The target is a restriction endonuclease type II-like domain-containing protein from Betaproteobacteria.

Target sequence: MRLSLAEAKRLGLKIAAATPAARSTAGRGRKGRMPEDVLWMSVRASYPEAVREYQGAVPGRRFRIDVALVDEKIAIECDGWQYHGKFKSAHETDRERQNLLAVAGWLILRFTSGQIFKDLSGVSATIDAAVQQRRALL

Starting nanobody, numbered sequentially along the chain: QVKLEESGGGLVQAGGSLRLSCAASGRTSDIDVVGWFRQTPGKERELVAAILLPNGQPHYADSVKGRFTISRDNAKSTVYLQMNSLKPEDTAVYYCAAWSIETEYYYWGPGTQVTVSS

In silico complex, binder last:
Amino acid sequence: MRLSLAEAKRLGLKIAAATPAARSTAGRGRKGRMPEDVLWMSVRASYPEAVREYQGAVPGRRFRIDVALVDEKIAIECDGWQYHGKFKSAHETDRERQNLLAVAGWLILRFTSGQIFKDLSGVSATIDAAVQQRRALL
Amino acid sequence: QVKLEESGGGLVQAGGSLRLSCAASGRTSDIDVVGWFRQTPGKERELVAAILLPNGQPHYADSVKGRFTISRDNAKSTVYLQMNSLKPEDTAVYYCAAWSIETEYYYWGPGTQVTVSS
């Protein structure tokens, strides 16, 4: 049953036909960020201080870290191998980023989507070990 | 090759409950995770819950933790979102999404409206 636009507005409803979100999504879609979202949710559950899409690690640069534990300087990233490994210039840019993060004192942990979806307990154990070791050094 | 279809949306009063269903058909053996996203006008889709299919492990956004439960019925190829203690801020279009490690594509359903009135 359809409501008029006026009726929907008066009731505060959004009519699906007037905002067809389905035009963007039904069926197979573009690649997304579910591995990063799940990694974030998992880390956030154990470390409420975690920050996502953090850009403050290297002053003057806008390098994005997927999930950061800022006090420990731990960068936790989902490494999409299929996206990063195809071009030499992308590898060189990623190497520069990694070196600058390391010089700024960041420990970088990278996990594949397979590790995240099929071995999340192992991912969590690695993060926990890094946190314990970094906190012992601070 | 994967089709997702949501059902169970509707209008409910604050404090009420709804159960959303996401039925999957086609080549479902390649799916590694199923999630529920929601979207309000003018905002990006937000993942609110996900279930990892190898072990059934659920994950939740802070805004829904303790109120929403994601679960699955492998025999029916269906994933559920039980939404309890609903608030007006839960009003959104809810989308089921599936992800395959092999293809790295989302497969999306068409969405179902959930409206929570005060």

Nothing here is measured: all structures and binding effects are computational predictions.

## Mutant 1

The change p.Tyr106Arg replaces a CDR3 tyrosine that lies against target Lys31, Gly32 and Met34 and hydrogen-bonds to the backbone of Gly29, Arg33 and Met34. Predicted binding trails that of the incumbent, the best design so far. The binder shifts and arginine holds only Gly32, perhaps because a positive charge suits this basic loop poorly.

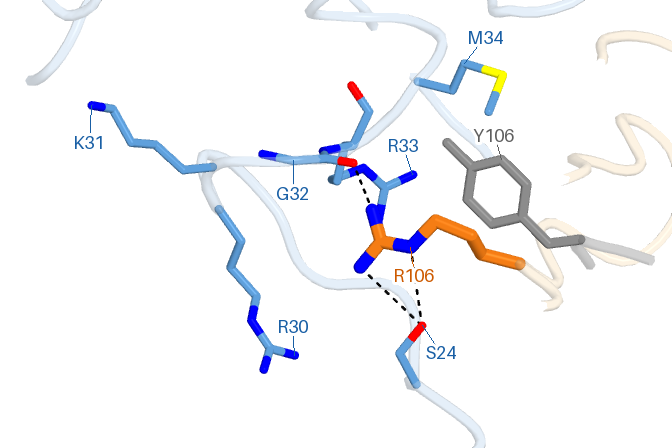
p.Tyr106Arg beside target Lys31 to Met34, with the old side chain gray, the new one orange and the target blue. Only one of the repeated predictions is pictured each time, with dashes for its possible hydrogen bonds; the description keeps to bonds found in a majority of the models.

## Mutant 2

In CDR2, p.Leu52Thr replaces a leucine touching target Phe117 and Leu120. The mutant is classed as neutral for predicted affinity and is not kept. Threonine retains Phe117, but both it and binder His59 lose Leu120, which suggests that contact is dispensable.

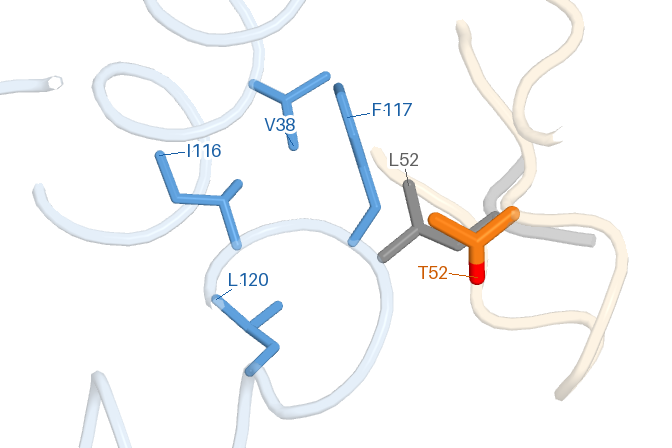
p.Leu52Thr near target Phe117 and Leu120.

## Mutant 3

Next is p.Val33Leu + p.Glu104Ala. The CDR1 valine touches target Met34 and Phe117, while the CDR3 glutamate forms a salt bridge with target Lys31. The computed result is far weaker binding, with no reliable pose. Crowding by leucine or loss of the charge could be responsible.

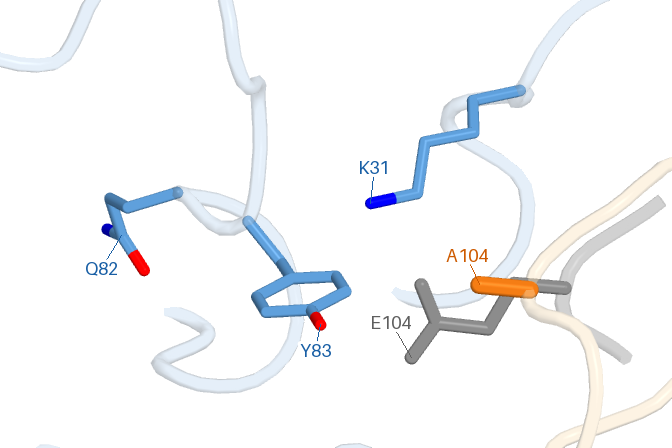
p.Glu104Ala near target Lys31, Gln82 and Tyr83.

## Mutant 4

The single change p.Glu104Val replaces that same partner of target Lys31. We'd expect binding to be far weaker than the incumbent's. Again no placement is trustworthy. Valine cannot form a salt bridge, so the acidic group probably matters.

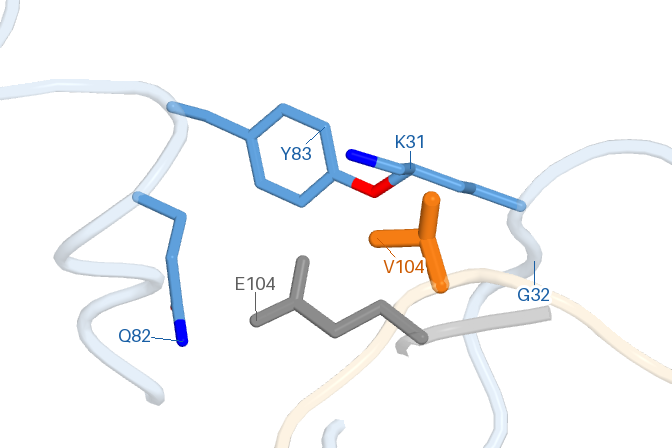
p.Glu104Val laid onto the earlier pose, near target Lys31 and Gly32.

## Mutant 5

With p.Tyr106Trp, a larger ring replaces the tyrosine bonded to the target backbone at Arg33 and Met34. In the model, this seems strongly unfavorable to binding. The complex is too uncertain to read, but tryptophan may be too bulky against the loop.

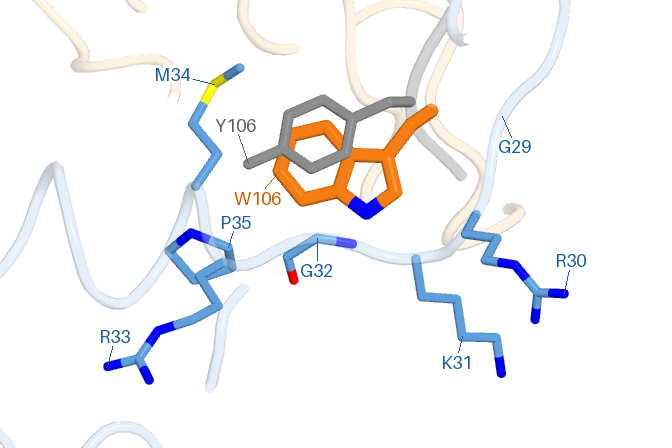
p.Tyr106Trp laid onto the earlier pose, along target Gly29 to Pro35.

## Mutant 6

In CDR3, p.Trp99Tyr replaces a ring touching target Lys31, Gly32, Met34, Pro35 and Phe117. Predicted binding surpasses the incumbent's, and the change is carried forward. Tyrosine keeps only Phe117, and binder Tyr106 trades its bond to the target's Arg33 backbone for one to Gly32. The smaller ring may let the binder settle better, although the contacts alone do not explain the gain.

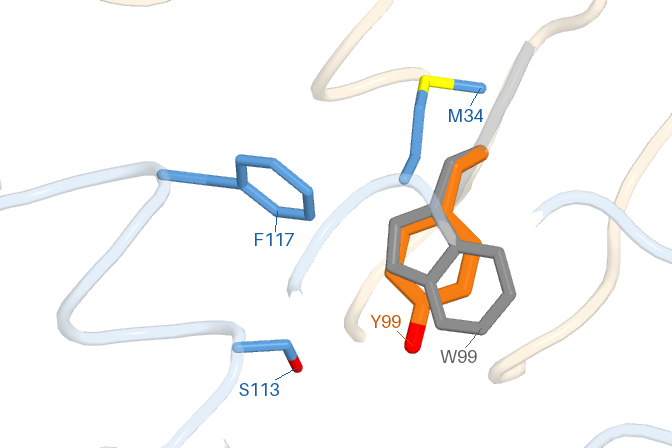
p.Trp99Tyr among target Met34, Ser113 and Phe117.

## Mutant 7

The change p.Tyr106Phe removes the hydroxyl from a residue now hydrogen-bonded to the backbone of target Gly32 and Met34. It is classed as sharply reducing predicted affinity. The ring still meets Gly32, Arg33 and Met34, but the bonds vanish and binder His59 loses target Met41. Nonpolar bulk apparently serves this backbone poorly.

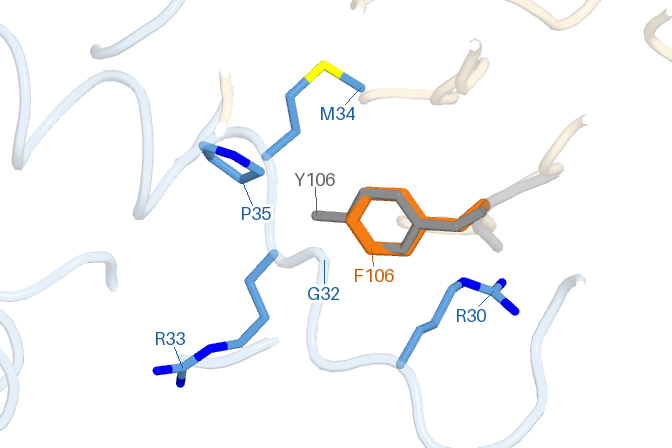
p.Tyr106Phe beside target Gly32, Arg33 and Met34.

## Mutant 8

In p.Tyr105Asn + p.Tyr106Ser, the first tyrosine has no lasting target contact, while the second holds target Lys31, Gly32 and Met34. Computation gives weaker binding. Neither replacement engages the target steadily. Serine may be too short, though the effects cannot be separated.

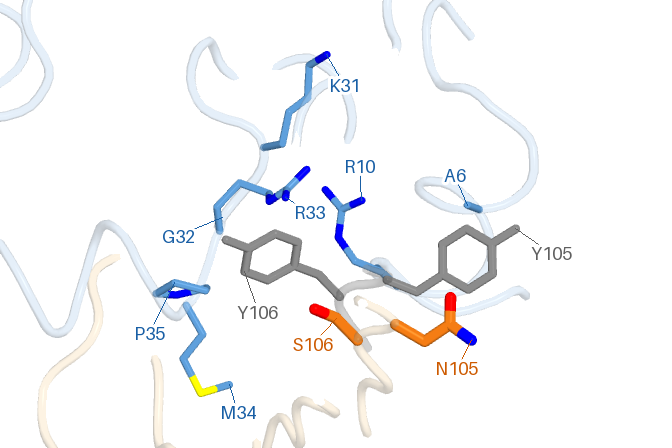
p.Tyr105Asn + p.Tyr106Ser, with target Lys31 to Pro35.

## Mutant 9

The change p.Tyr106Asn puts a small amide in place of the ring contacting target Lys31, Gly32 and Met34. We'd expect binding on par with the incumbent's, and the incumbent stays. Asparagine only grazes the loop, while binder Tyr99 gains target Ser113, possibly compensating. An aromatic ring thus seems optional at 106.

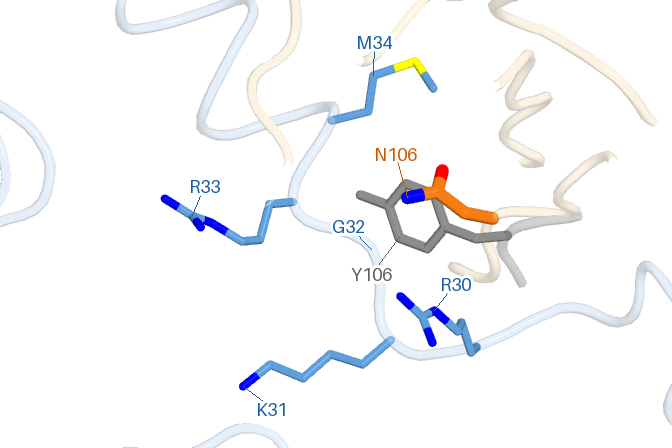
p.Tyr106Asn beside target Arg30 to Met34.

## Mutant 10

In CDR3, p.Thr103Val alters a threonine with no persistent target contact. The model finds this unfavorable to binding. Valine makes none either, so contacts offer no explanation; the hydroxyl might help shape CDR3.

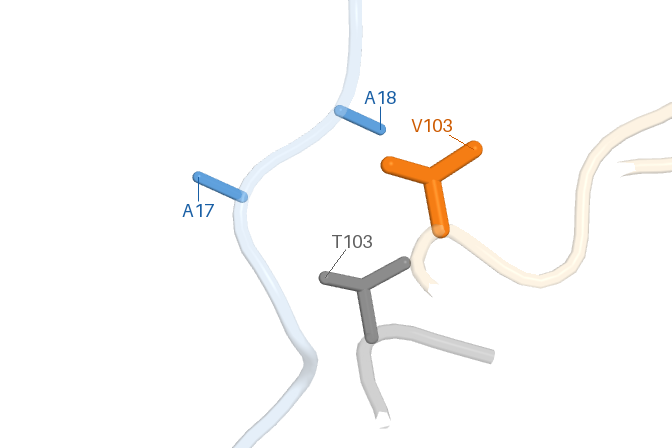
p.Thr103Val, with target Ala17 and Ala18.

## Mutant 11

The change p.Ile101Val shortens a CDR3 side chain resting on target Gly114, Phe117 and Lys118. Predicted binding exceeds the incumbent's, so valine joins Tyr99 in the design. It keeps the same partners, while binder Pro54 gains target Lys118 and Tyr99 gains Ser113. Trimming a carbon plausibly lets the binder sit closer to this helix.

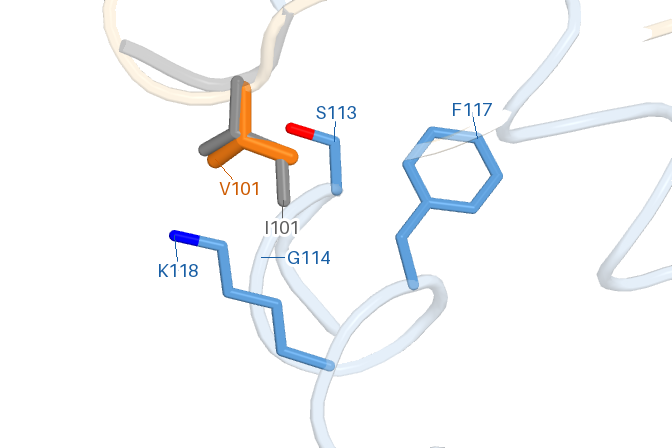
p.Ile101Val against target Gly114, Phe117 and Lys118.

## Mutant 12

Consider p.Tyr99His + p.Glu104Tyr. Binder Tyr99 now contacts target Pro35, Ser113 and Phe117, whereas Glu104 just brushes target Trp81. The pair is classed as greatly reducing predicted affinity. No dependable pose emerges. Losing the acid fits the earlier results at 104, but histidine may contribute too.

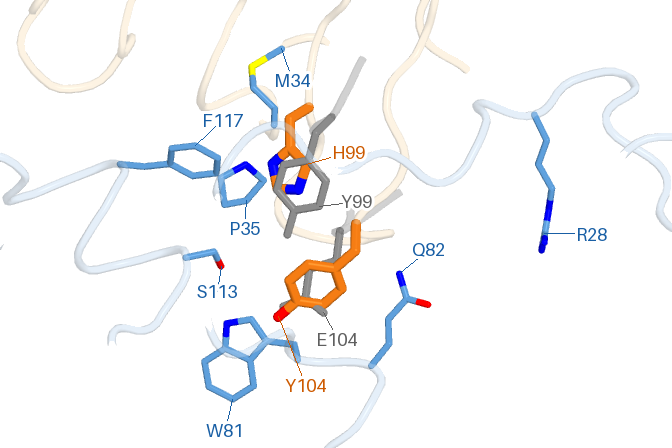
p.Tyr99His + p.Glu104Tyr, with target Pro35, Trp81, Ser113 and Phe117.

## Mutant 13

In p.Glu104Asp + p.Tyr105Phe, the outgoing glutamate skims target Trp81 and the tyrosine touches target Ala26. Computed binding is essentially unaltered, and neither change is kept. Aspartate hydrogen-bonds to Trp81, phenylalanine lightly meets Gly27, and binder Pro54 loses target Lys118. Retaining the negative charge may be why this substitution at 104 is tolerated.

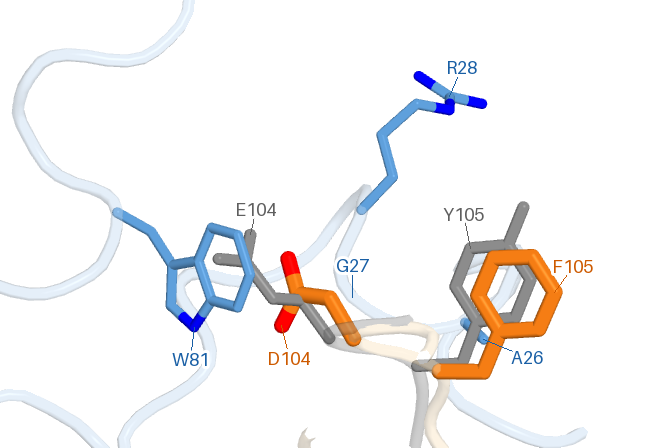
p.Glu104Asp + p.Tyr105Phe near target Ala26, Gly27 and Trp81.

## Mutant 14

In p.Tyr106Phe + p.Tyr107Ile, binder Tyr106 touches target Met34 and bonds to its backbone, while Tyr107 has no stable partner. We'd expect far weaker binding than the incumbent's. Phenylalanine keeps the contact without the bond, and isoleucine finds no partner. The missing hydroxyl at 106 is a likely contributor.

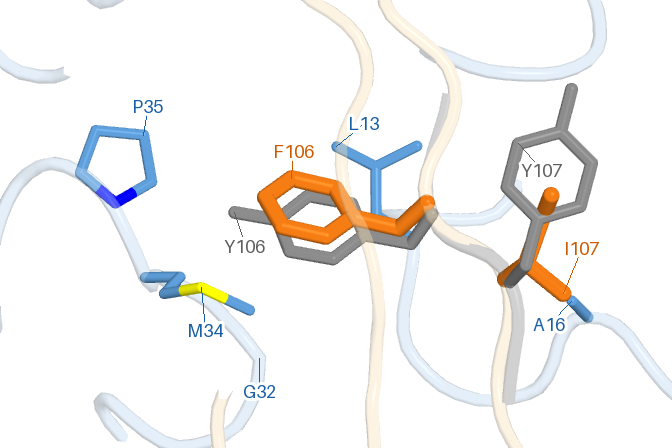
p.Tyr106Phe + p.Tyr107Ile, with target Gly32, Met34 and Pro35.

## Mutant 15

The change p.Val101Tyr puts a large ring where valine meets target Gly114, Phe117 and Lys118. By prediction, it seems highly unfavorable to binding. There is no credible pose. Since valine also outperforms isoleucine, space against this helix is probably tight.

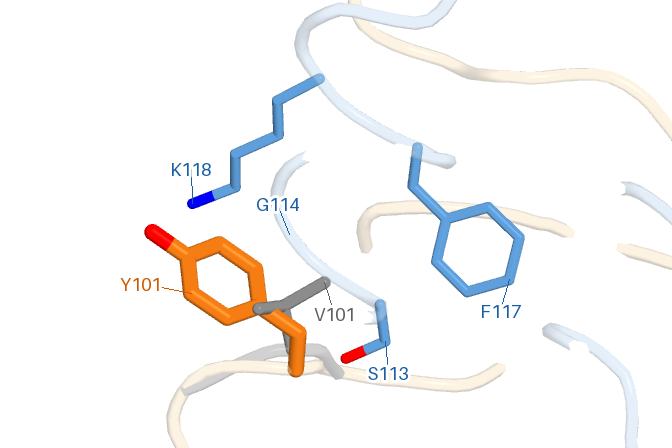
p.Val101Tyr laid onto the earlier pose, near target Gly114, Phe117 and Lys118.

## Mutant 16

Now p.Tyr106Phe is tried alone in the Val101 design, where tyrosine bonds to the target's Met34 backbone. Predicted binding falls behind the incumbent's. Phenylalanine spreads across target Arg30, Lys31, Gly32 and Met34, and binder Tyr105 gains target Arg28, yet this apparently cannot replace the hydrogen bond. The loss is milder than in mutant 14, suggesting that p.Tyr107Ile adds its own cost.

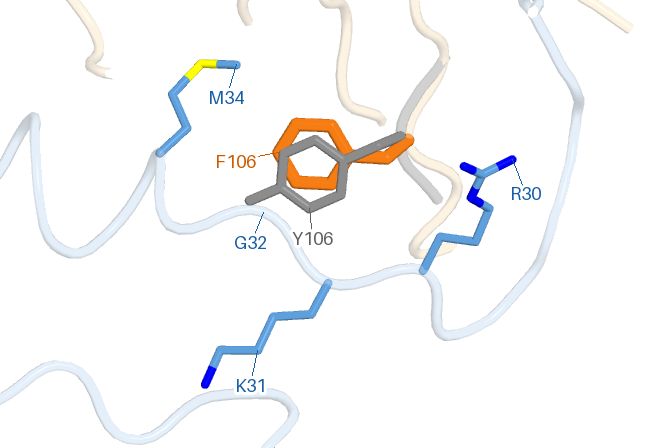
p.Tyr106Phe beside target Arg30, Lys31, Gly32 and Met34.

## Mutant 17

The change p.Tyr99Gly removes the side chain contacting target Pro35, Ser113 and Phe117. It is classed as severely reducing predicted affinity. Glycine holds nothing steadily, and binder Tyr106 loses its bond to target Met34. The ring likely both fills space and steadies CDR3.

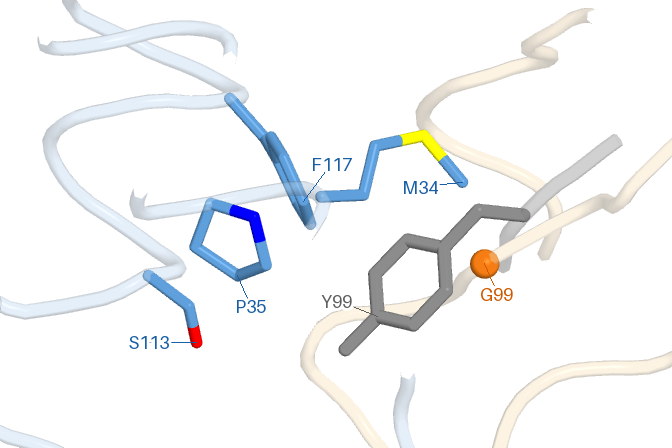
p.Tyr99Gly near target Pro35, Ser113 and Phe117.

## Mutant 18

In p.Pro54Lys + p.Tyr106Gln, the CDR2 proline touches target Lys118, and the tyrosine touches and bonds to target Met34. The computed result is tighter binding, and both changes are kept. Lysine retains Lys118 and adds a hydrogen bond to its backbone. Glutamine lies against target Gly32 and Met34, bonds to the backbone of Arg33 and Met34, and pairs its own backbone with that of Arg30. Both plausibly help by satisfying exposed backbone groups, but neither is tested alone.

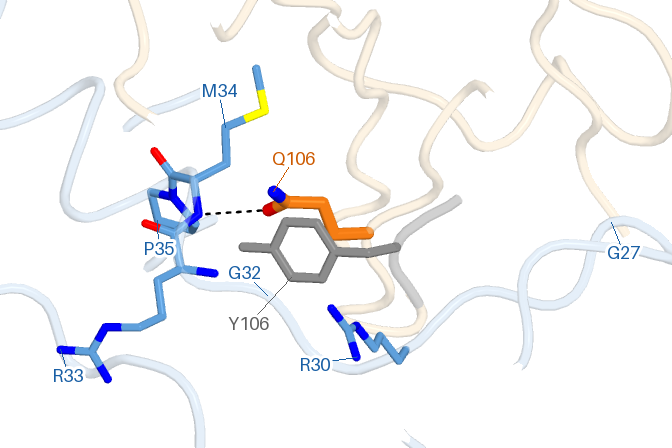
p.Tyr106Gln beside target Arg30, Gly32, Arg33 and Met34.

## What the target wants

The best design is p.Pro54Lys + p.Trp99Tyr + p.Ile101Val + p.Tyr106Gln, with a confidently modelled interface and predicted binding far stronger than at the start.

Final sequence: QVKLEESGGGLVQAGGSLRLSCAASGRTSDIDVVGWFRQTPGKERELVAAILLKNGQPHYADSVKGRFTISRDNAKSTVYLQMNSLKPEDTAVYYCAAYSVETEYQYWGPGTQVTVSS

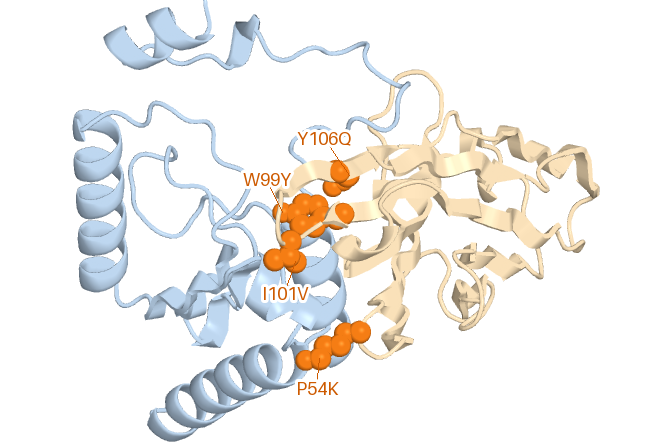
The final complex, with the target pale blue, the binder pale orange and the changed side chains as orange spheres.

The predictions favor well-sized hydrophobic side chains around target Met34 and Phe117. Binder Val33, Phe37, Leu52, Tyr99 and Val101 cover this surface. Tyrosine is preferred to tryptophan or glycine at 99, and valine to isoleucine or tyrosine at 101, while 52 tolerates threonine. Binder Leu47, His59 and Asp62, all untested, hold the target helix from Asp37 to Arg44.

Along the target's basic loop, the predictions favor polar partners: an acid at binder 104, which in the final design pairs with target Lys31, and an uncharged hydrogen-bonding side chain at 106. Tyrosine and asparagine perform similarly there, and glutamine does best in company with Lys54, which joins binder Asp32 in engaging target Lys118. They argue against arginine, tryptophan or phenylalanine at 106, removing the charge at 104, and valine in place of Thr103.